# Tuning a nanobody against an ArsR family transcriptional regulator

The nanobody described here covered a mixed surface on an ArsR family transcriptional regulator from Gammaproteobacteria. Helices offered exposed leucines bordered by polar residues, neighboring strands added valines, and a loop supplied positively charged lysine and arginine side chains.

Target sequence: MFALKGVLRADTQEKILIYLLTRESGYGSEIAAFYSVAVNPVQKQLARLESDGVVVSHLVGKVRVFQLNPRYPFLEPLKLLLKAALNAYPPALSQALLIKRTRPRQAGKPLVAARTTEE

Starting nanobody sequence: QVQLVETGGGLVQPGGSLRLSCTASGFTSNSGYSYWVRQAPGKGLEWLSGINLSIDFTSYARSVKGRFTISRDNAKNTLYLQMNSLQPDDTAVYFCVKLEFPRGPEYDIEYWGQGTQVTVSS

A model of the two together, with the target as the first chain:
């Protein structure tokens, strides 16, 4: 889904920004794996977004983790635009963005196998 | 120590309403994602509704959209599920779940309450 085509130059920019909006942080290979896209374009767009002050990063171990820049002057309008785009997504995609992979089920918890997506 | 405690379940007549509460303790922030699931007798888990706490983005399963409303009170660290127009097939154990989003390569951490029974019967 590329809801902001015509405003954003590349769907990779939208993918990154939506991921960081909904999941709070992420790193290049994680974001690429979520969308089933190549890592290199994602890392290039993350670097460009950071250079322009839209995102910031820090090291966690050997992994560079990105988030939306809390000091970005247009952060709140950007979040509103991205939230509007998220509302236009098919429900299955928006639910996948909100429900990340978890650790294997711990003993004593109910099974999650029958969770319904928007059907 | 992290805990989620559901309350507000019980017996209600068809067409009635209940409000479930899920009080969280031991969490360091009101960020991440929280949601409600249910398990009817002899069935698997069904996701009902979720809220992304950082952006106030809510979503609903088709089976409950228009009847159920998820909301929160950050000051009380409490998540709510308002359930209206209840029918017998809404009978289930209802669970609240909270996901924490660790920074870096770690998986999300999933916390579950013990569940609260809702029974819809005449």
């Amino acid at each position: 889904m590329f809801a902001l085509k015509g405003v954003l130059r590349a769907d990779t920019q939208e993918k990154i920004l939506i991921y960081l909006l909904t999941r709070e942080s992420g790193y290049g290979s994680e974001i690429a794996a979520f969308y089933s896209v190549a890592v290199n374009p994602v890392q290039k767009q993350l670097a460009r977004l950071e250079s322009d002050g839209v995102v910031v990063s820090h090291l966690v171990g050997k992994v560079r983790v990105f988030q939306l820049n809390p000091r970005y002057p247009f952060l709140e309008p950007l979040k509103l635009l991205l939230k509007a785009a998220l509302n236009a997504y098919p429900p299955a995609l928006s639910q996948a963005l909100l429900i990340k992979r978890t650790r294997p089920r711990q003993a004593g918890k109910p099974l999650v196998a029958a969770r319904t997506t928007e059907e | 120590q992290v805990q989620l405690v559901e309350t507000g379940g019980g017996l209600v007549q068809p067409g009635g309403s209940l409000r479930l509460s899920c009080t969280a303790s031991g969490f360091t922030s009101n960020s991440g994602y929280s949601y409600w699931v249910r398990q009817a007798p002899g069935k698997g888990l069904e996701w009902l509704s979720g809220i992304n706490l950082s952006i106030d983005f809510t979503s609903y399963a088709r089976s409950v959209k228009g009847r159920f409303t998820i909301s929160r009170d950050n000051a009380k660290n409490t998540l709510y599920l308002q359930m209206n127009s209840l029918q017998p097939d809404d009978t289930a154990v209802y669970f609240c779940v909270k996901l924490e989003f660790p920074r870096g390569p770690e998986y999300d951490i999933e916390y579950w309450g013990q569940g609260t029974q809702v029974t819809v019967s005449s």

All structures and outcomes here were computed rather than measured, so every statement about binding is a prediction from a modeled interface. Residues are numbered sequentially along each chain, without an antibody numbering scheme. Each candidate carried one edit and was compared with the parent sequence, meaning the best design up to that point.

## 1. S29L

With S29L in CDR1, the nanobody was predicted to bind more tightly. Neither serine nor leucine made a lasting contact with the target. The binder shifted, losing the hydrogen bond from its S54 to target E24 and framework contacts with target E119 and P110. These contacts do not explain the gain, although leucine may have influenced the shape of CDR1. This candidate became the parent sequence.

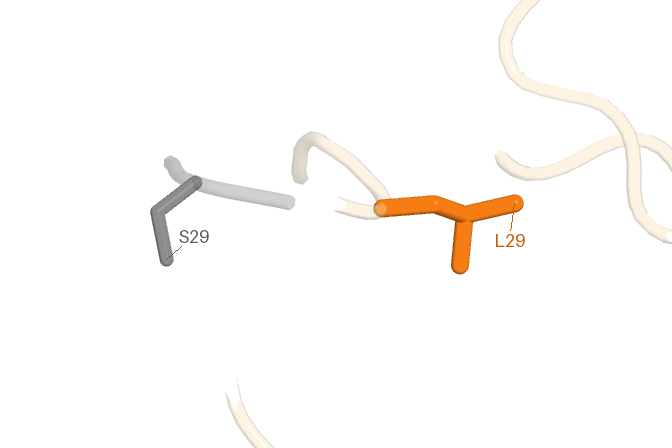
S29L with the old binder laid onto the new pose, the old side chain in gray and the new one in orange; target residues, blue in close-ups, are too distant to appear here. Dashes in these pictures mark polar contacts in a single prediction; the description keeps to bonds found in a majority of the models.

## 2. Y111F

The CDR3 edit Y111F left predicted binding essentially unchanged. Neither ring engaged the target consistently, so removing the hydroxyl cost no direct interaction. A salt bridge appeared between binder E110 and target R105 without evident benefit, and the parent sequence kept its tyrosine.

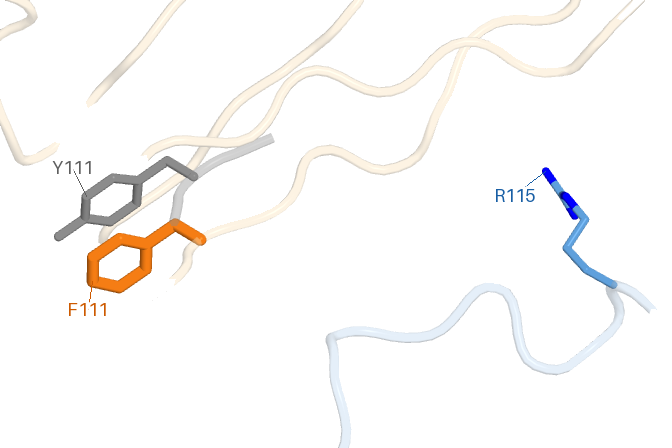
Binder edit Y111F, shown with target R115.

## 3. F57L

Predicted affinity was lower after F57L in CDR2. The phenylalanine had rested against target K83, L86, N87 and L98, whereas leucine reached only L86 and L98. The binder moved, and the backbone hydrogen bond between its D56 and target K83 disappeared. Leucine preserved the hydrophobic character but probably covered too little of this broad helical patch. F57 was retained.

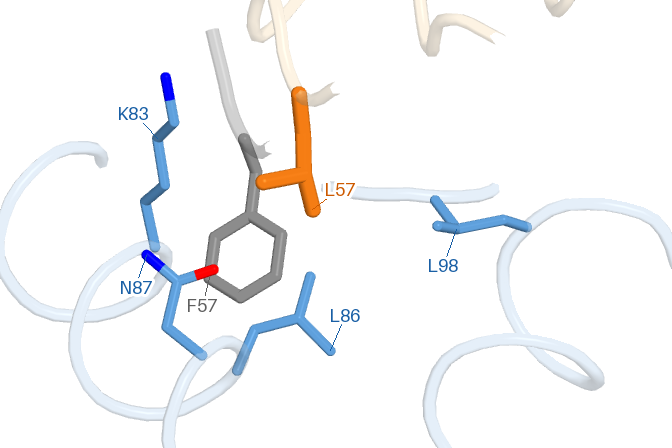
Binder edit F57L among target K83, L86, N87 and L98.

## 4. D108W

D108W, in CDR3, brought a large predicted loss. The aspartate had formed salt bridges with target R23 and R101, while also lying against R101 and hydrogen bonding to its backbone. With tryptophan, the binder could not be placed reliably, so its new contacts are unknown. A bulky, neutral ring was presumably a poor substitute for a small anion between arginines, and the edit was dropped.

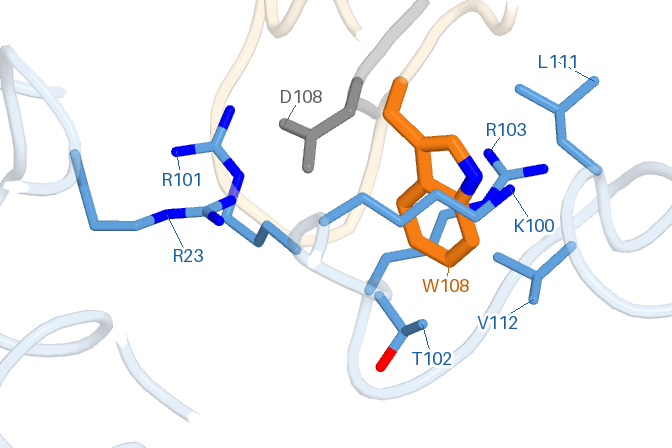
The D108W variant laid onto the earlier design's pose, with target residues including R23, K100, R101 and R103.

## 5. P102Y

The candidate carrying P102Y in CDR3 was predicted to bind more weakly. Proline had only grazed target S25 and R101, and the much larger tyrosine merely brushed S25. As the pose changed, binder D108 lost its salt bridge to target R23, binder Y107 left target T102, and binder D56 lost its backbone hydrogen bond with target K83. The ring may have disturbed the loop while adding little of its own. The parent sequence stood.

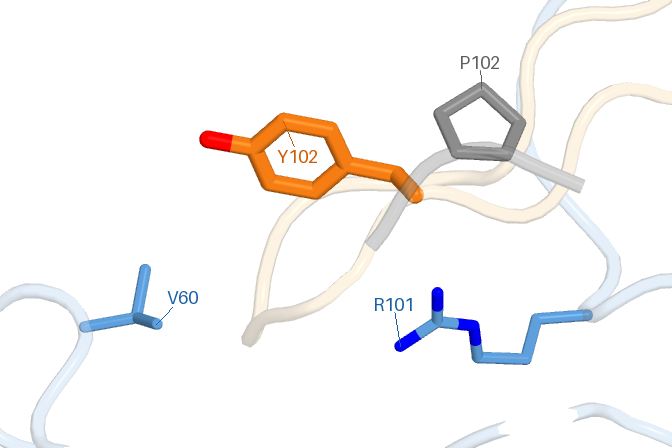
Binder edit P102Y, with target V60 and R101.

## 6. I55T

I55T in CDR2 sharply reduced predicted binding. Isoleucine had nestled against target L21 and made a backbone hydrogen bond with target K83, but the threonine candidate yielded no trustworthy pose. Threonine shares isoleucine's branching next to the backbone while being shorter and polar, which suggests that branching alone was insufficient here. The edit was not kept.

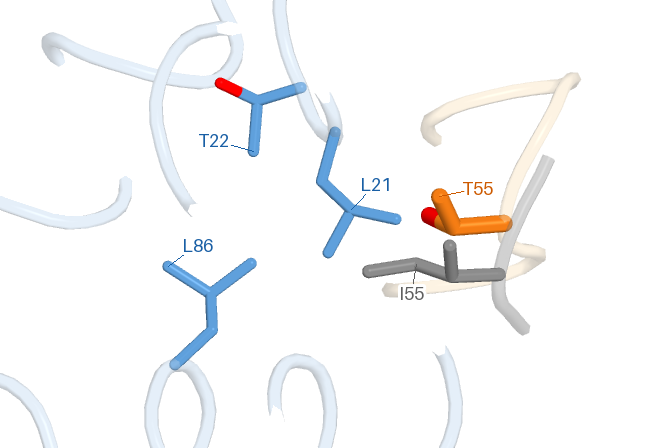
Binder edit I55T beside target L21, T22 and L86.

## 7. Y107F

After Y107F in CDR3, predicted affinity was about the same. Tyrosine had lain against target T102 and R103 and hydrogen bonded to R103. Phenylalanine kept only the packing with R103, while a shift in pose brought binder F57 against target S94. The hydrogen bond therefore seemed dispensable, or its loss was offset. The parent sequence did not change.

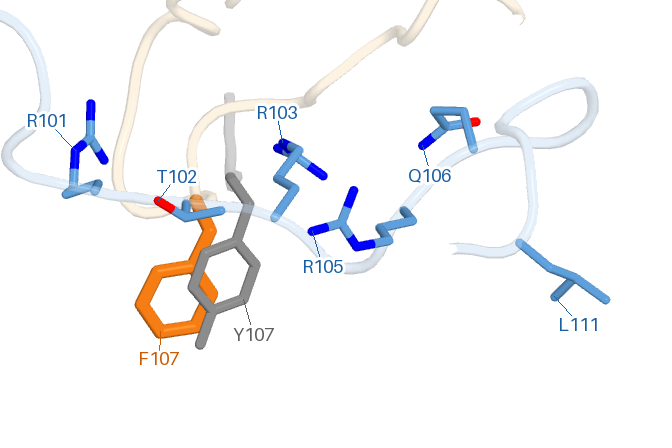
Binder edit Y107F, with target residues including R101, T102 and R103.

## 8. Y107G

At the same position, Y107G gave a predicted loss. Glycine kept none of tyrosine's contacts with target T102 and R103. The binder repositioned, gaining a hydrogen bond from its S54 to target E24 but losing the links from its D56 to target K83 and its D108 to target R23. Removing the whole side chain may have deprived CDR3 of support and loosened it. Y107 stayed.

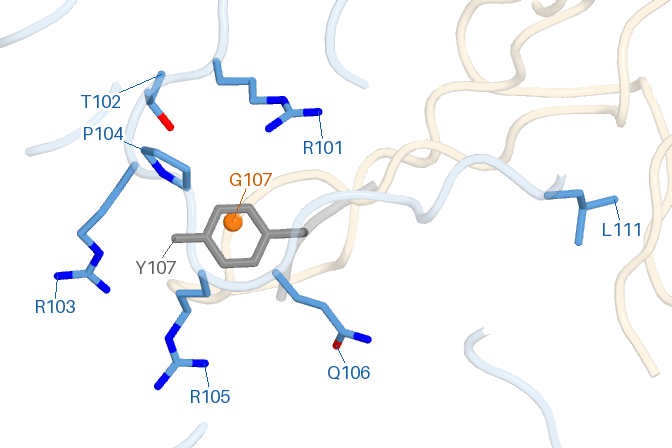
Binder edit Y107G alongside the target stretch from R101 to Q106 and target L111.

## 9. Y107D

Y107D made no appreciable difference to predicted binding. Aspartate gave up the contact with target T102 and the hydrogen bond to target R103, but still leaned on R103. In the adjusted pose, binder W47 also met target T116.

Tyrosine, phenylalanine and aspartate all touched R103 and fared alike, while glycine did not touch it and fared worse. Having a side chain here apparently mattered more than aromaticity or charge. The edit was not carried forward.

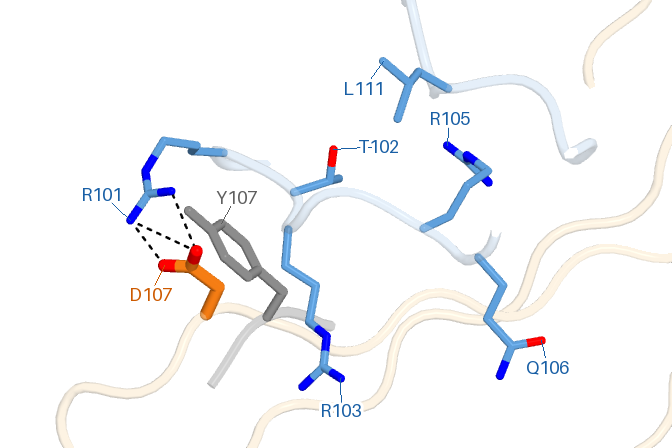
Binder edit Y107D, with target residues including T102, R103 and R105.

## 10. Y33A

Predicted affinity was higher with Y33A in CDR1. Tyrosine had pressed against target L98, which alanine scarcely reached. The binder settled differently, bringing its F57 against target S94 and forming a backbone hydrogen bond between its Y60 and target Q95. In exchange, binder N52 left target L98, and binder D56 and F57 lost their contacts with target K83.

One reading is that removing the ring let the binder sit more comfortably on the helices: a residue can touch the target and still be too large for its place. The new parent sequence carried S29L and Y33A.

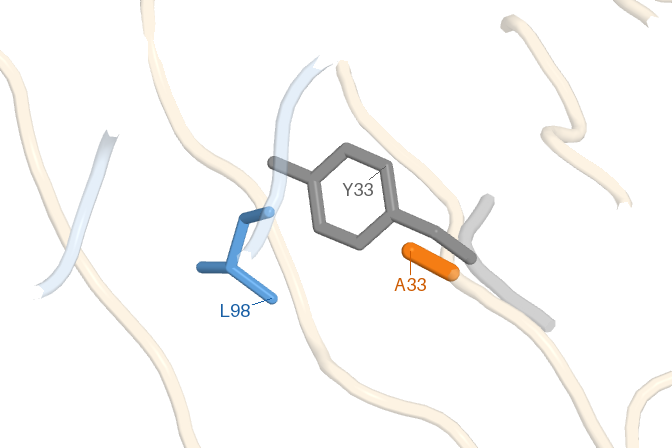
Binder edit Y33A next to target L98.

## 11. D108K

The CDR3 charge reversal D108K was predicted to bind far more weakly. In this parent sequence, aspartate formed a salt bridge with target R23, lay against target K100 and R101, and hydrogen bonded to the R101 backbone. No dependable pose emerged for lysine. Repulsion from this positively charged patch is a likely cause, and the candidate was set aside.

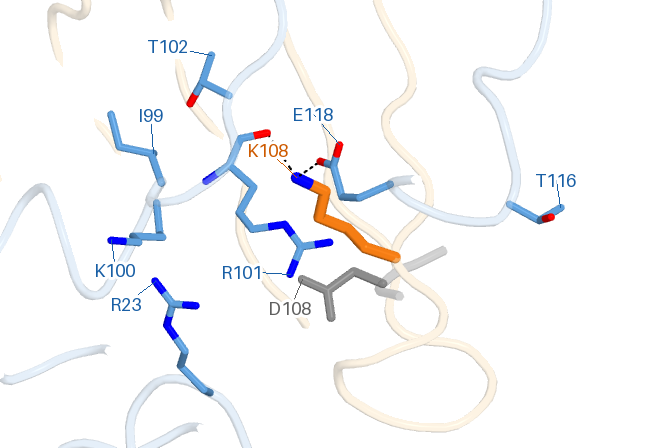
Binder edit D108K, with target residues including R23, I99, K100 and R101.

## 12. D108N

Predicted binding was reduced by D108N. Asparagine lost aspartate's salt bridge to target R23 and its hydrogen bond to the target R101 backbone, making only glancing contact with target R101, R103 and R105. In the shifted pose, binder E110 formed a salt bridge with R101, but binder L99 and E110 both left target K100.

Because asparagine is nearly the same size as aspartate, this comparison points to the negative charge itself. The larger predicted losses with tryptophan and lysine fit added penalties for bulk and opposite charge. D108 was kept.

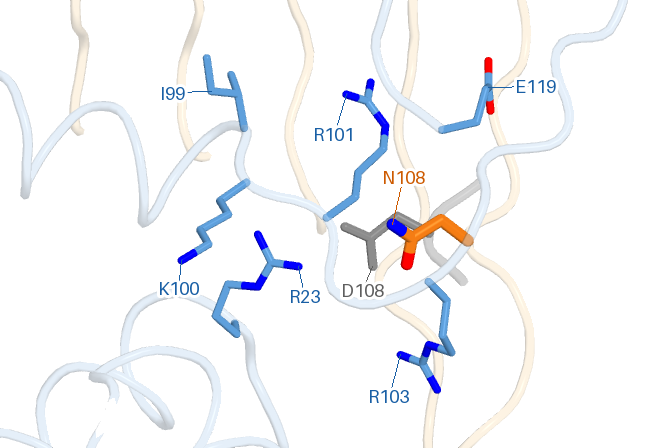
Binder edit D108N, with target residues including R23, K100, R101 and R103.

## 13. P102G

P102G in CDR3 produced a large predicted gain. Proline had skimmed target S25, and glycine made similarly faint contact with target S25 and R101. Elsewhere, binder A33 closed against target L98, binder P105 traded target Y27 for V60, and binder Y60 lost its backbone hydrogen bond with target Q95.

Glycine's own contacts hardly account for the result. It allows backbone angles that neither proline nor tyrosine readily adopts, so it may have let CDR3 fit with less strain. That would also explain why P102Y, which likewise removed the proline, did not help. P102G joined S29L and Y33A in the parent sequence.

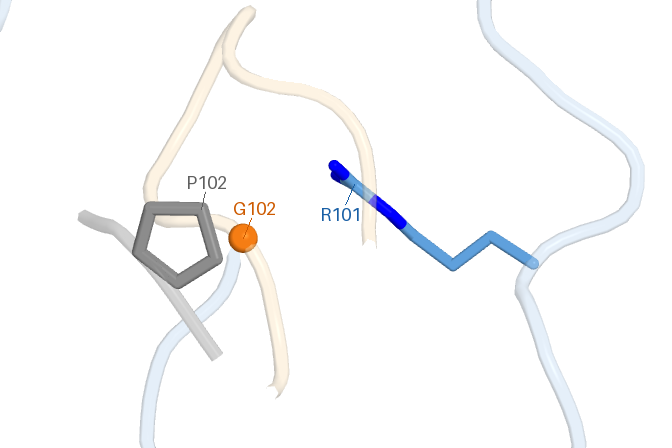
Binder edit P102G near target R101.

## 14. G50A

With G50A in CDR2, predicted affinity was much lower. Glycine had only just reached target L98, whereas alanine sat firmly against it. The binder moved, and its Y35 and N52 gained contacts with target I99 and L98, respectively. However, binder A33 left L98, binder P105 left target V63, and binder G104 lost its backbone hydrogen bond with target R101. The added methyl group may have acted as a wedge, improving local contact at the expense of the wider fit. Glycine was retained.

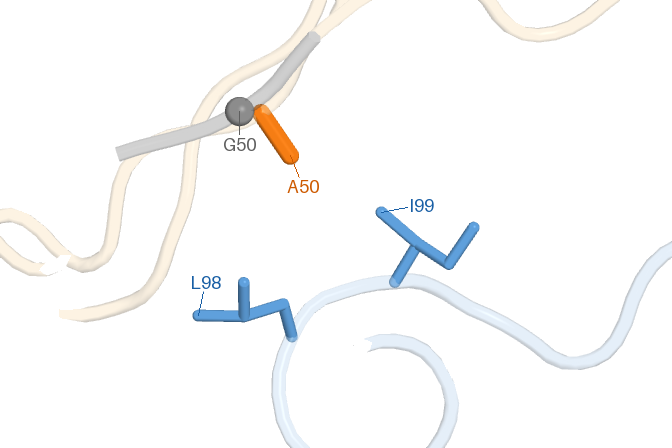
Binder edit G50A beside target L98 and I99.

## 15. F101Y

The CDR3 edit F101Y lowered predicted affinity. Phenylalanine had lain across target R23 and E24. Tyrosine kept those contacts, added target T22 and hydrogen bonded to the backbone of target L97. The pose changed as well: binder G102, R103 and P105 made new contacts, but binder A33 left target L98, binder P105 left target V60, and binder G104 lost its bond with target R101.

Accommodating the hydroxyl, which must shed water to enter an interface, may have cost more than its hydrogen bond returned. The parent sequence kept F101.

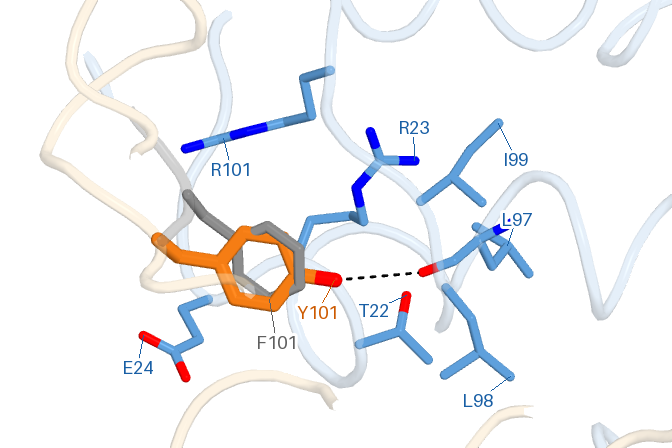
Binder edit F101Y, with target residues including T22, R23, E24 and L97.

## 16. I55L

I55L in CDR2 led to a large predicted loss. Leucine preserved isoleucine's contact with target L21 and its backbone hydrogen bond with target K83, and also reached target T22. The shifted binder gained some contacts, including that of its S59 with target S94, but lost those of its A33, F57 and G104 with target L98, N87 and R101, respectively. Since leucine and isoleucine differ only in where they branch, precise shape seemed to matter beyond hydrophobicity. The edit was discarded.

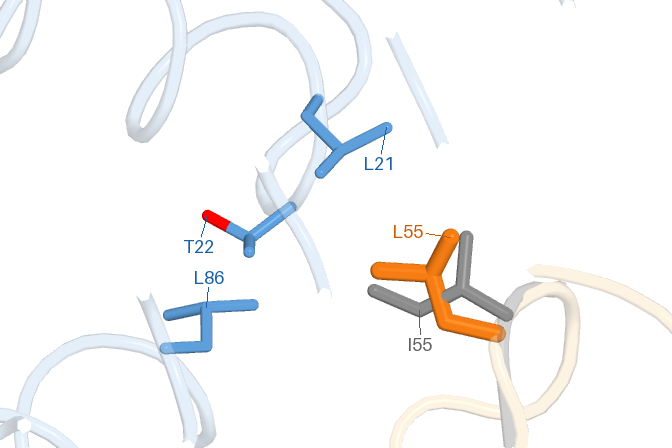
Binder edit I55L, with target L21, T22 and L86.

## 17. I55D

The I55D candidate was predicted to bind much more weakly. Aspartate maintained the contact with target L21 and the backbone hydrogen bond with target K83, lay against target K79 and K83, and formed a salt bridge with K79. Among the accompanying rearrangements, binder F57 moved from target N87 and S94 to T22, and binder G104 again lost its bond with target R101. The salt bridge probably could not repay the altered fit and the cost of placing a charge against a leucine. I55 remained.

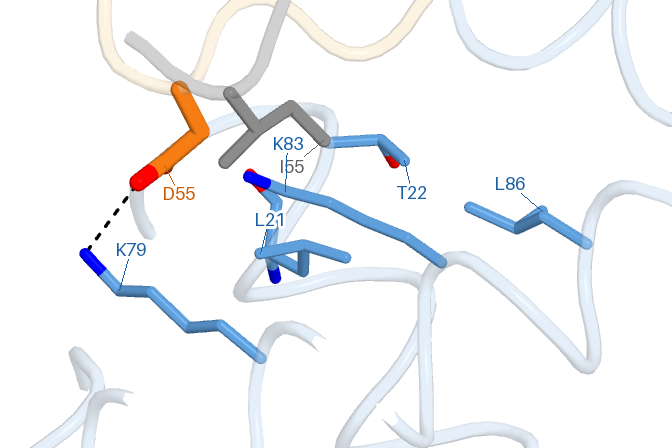
Binder edit I55D among target L21, T22, K79, K83 and L86.

## 18. I55P

Predicted binding fell steeply with I55P. Where isoleucine had engaged target L21 and K83, the proline candidate gave no pose reliable enough to interpret. Proline restricts the backbone and lacks an amide hydrogen, so it may have distorted CDR2 as well as removing isoleucine's shape. The parent sequence was left as it was.

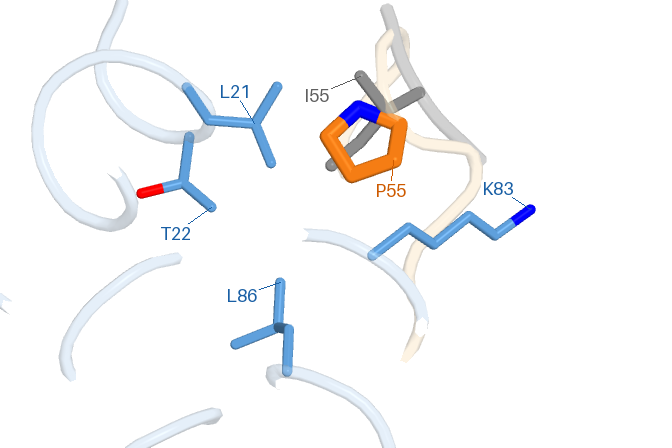
Binder edit I55P, with target L21, T22, K83 and L86.

## What this target wants from a binder

The best design combined S29L, Y33A and P102G. It was predicted to bind far more tightly than the starting nanobody, and its interface was modeled with confidence.

Final nanobody sequence: QVQLVETGGGLVQPGGSLRLSCTASGFTLNSGASYWVRQAPGKGLEWLSGINLSIDFTSYARSVKGRFTISRDNAKNTLYLQMNSLQPDDTAVYFCVKLEFGRGPEYDIEYWGQGTQVTVSS

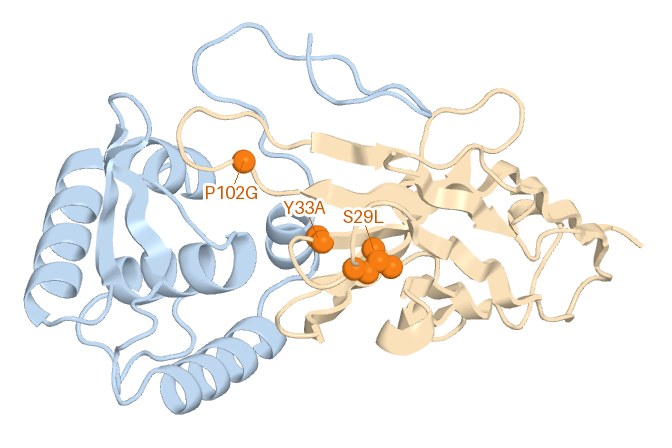
The whole final complex, with the target in pale blue, the binder in pale orange and the side chains that differ from the start as orange spheres.

On the target's helices, the predictions favored closely fitted hydrophobic side chains. Binder position 55 needed isoleucine against target L21, as threonine, leucine, aspartate and proline all brought large predicted losses. Position 57 did better with phenylalanine than with leucine, and in the final design the ring spanned target L86, N87, S94 and L98. Close to L98, small binder residues were preferred: alanine at 33 and glycine at 50. Binder W47 and L99 also covered the area around target I99, although neither was varied.

Toward the target's basic patch, the predictions favored a negative charge at binder position 108, where aspartate bridged target R23 and R101. Phenylalanine suited binder position 101, against target R23 and E24, and glycine suited position 102, probably for its backbone freedom. Binder position 107 accepted tyrosine, phenylalanine or aspartate, and position 111 accepted either ring tested. Leucine was favored over serine at position 29 for reasons the contacts did not reveal.

The predictions argued against neutralizing or reversing the charge of binder D108, reshaping I55, adding bulk at 33, 50 or 102, adding a hydroxyl to F101, and removing the side chain at 107. Extra local contacts were an unreliable guide, since G50A, F101Y, I55L and I55D each added some yet lowered predicted affinity. An edit was best judged by what it did to the whole modeled interface.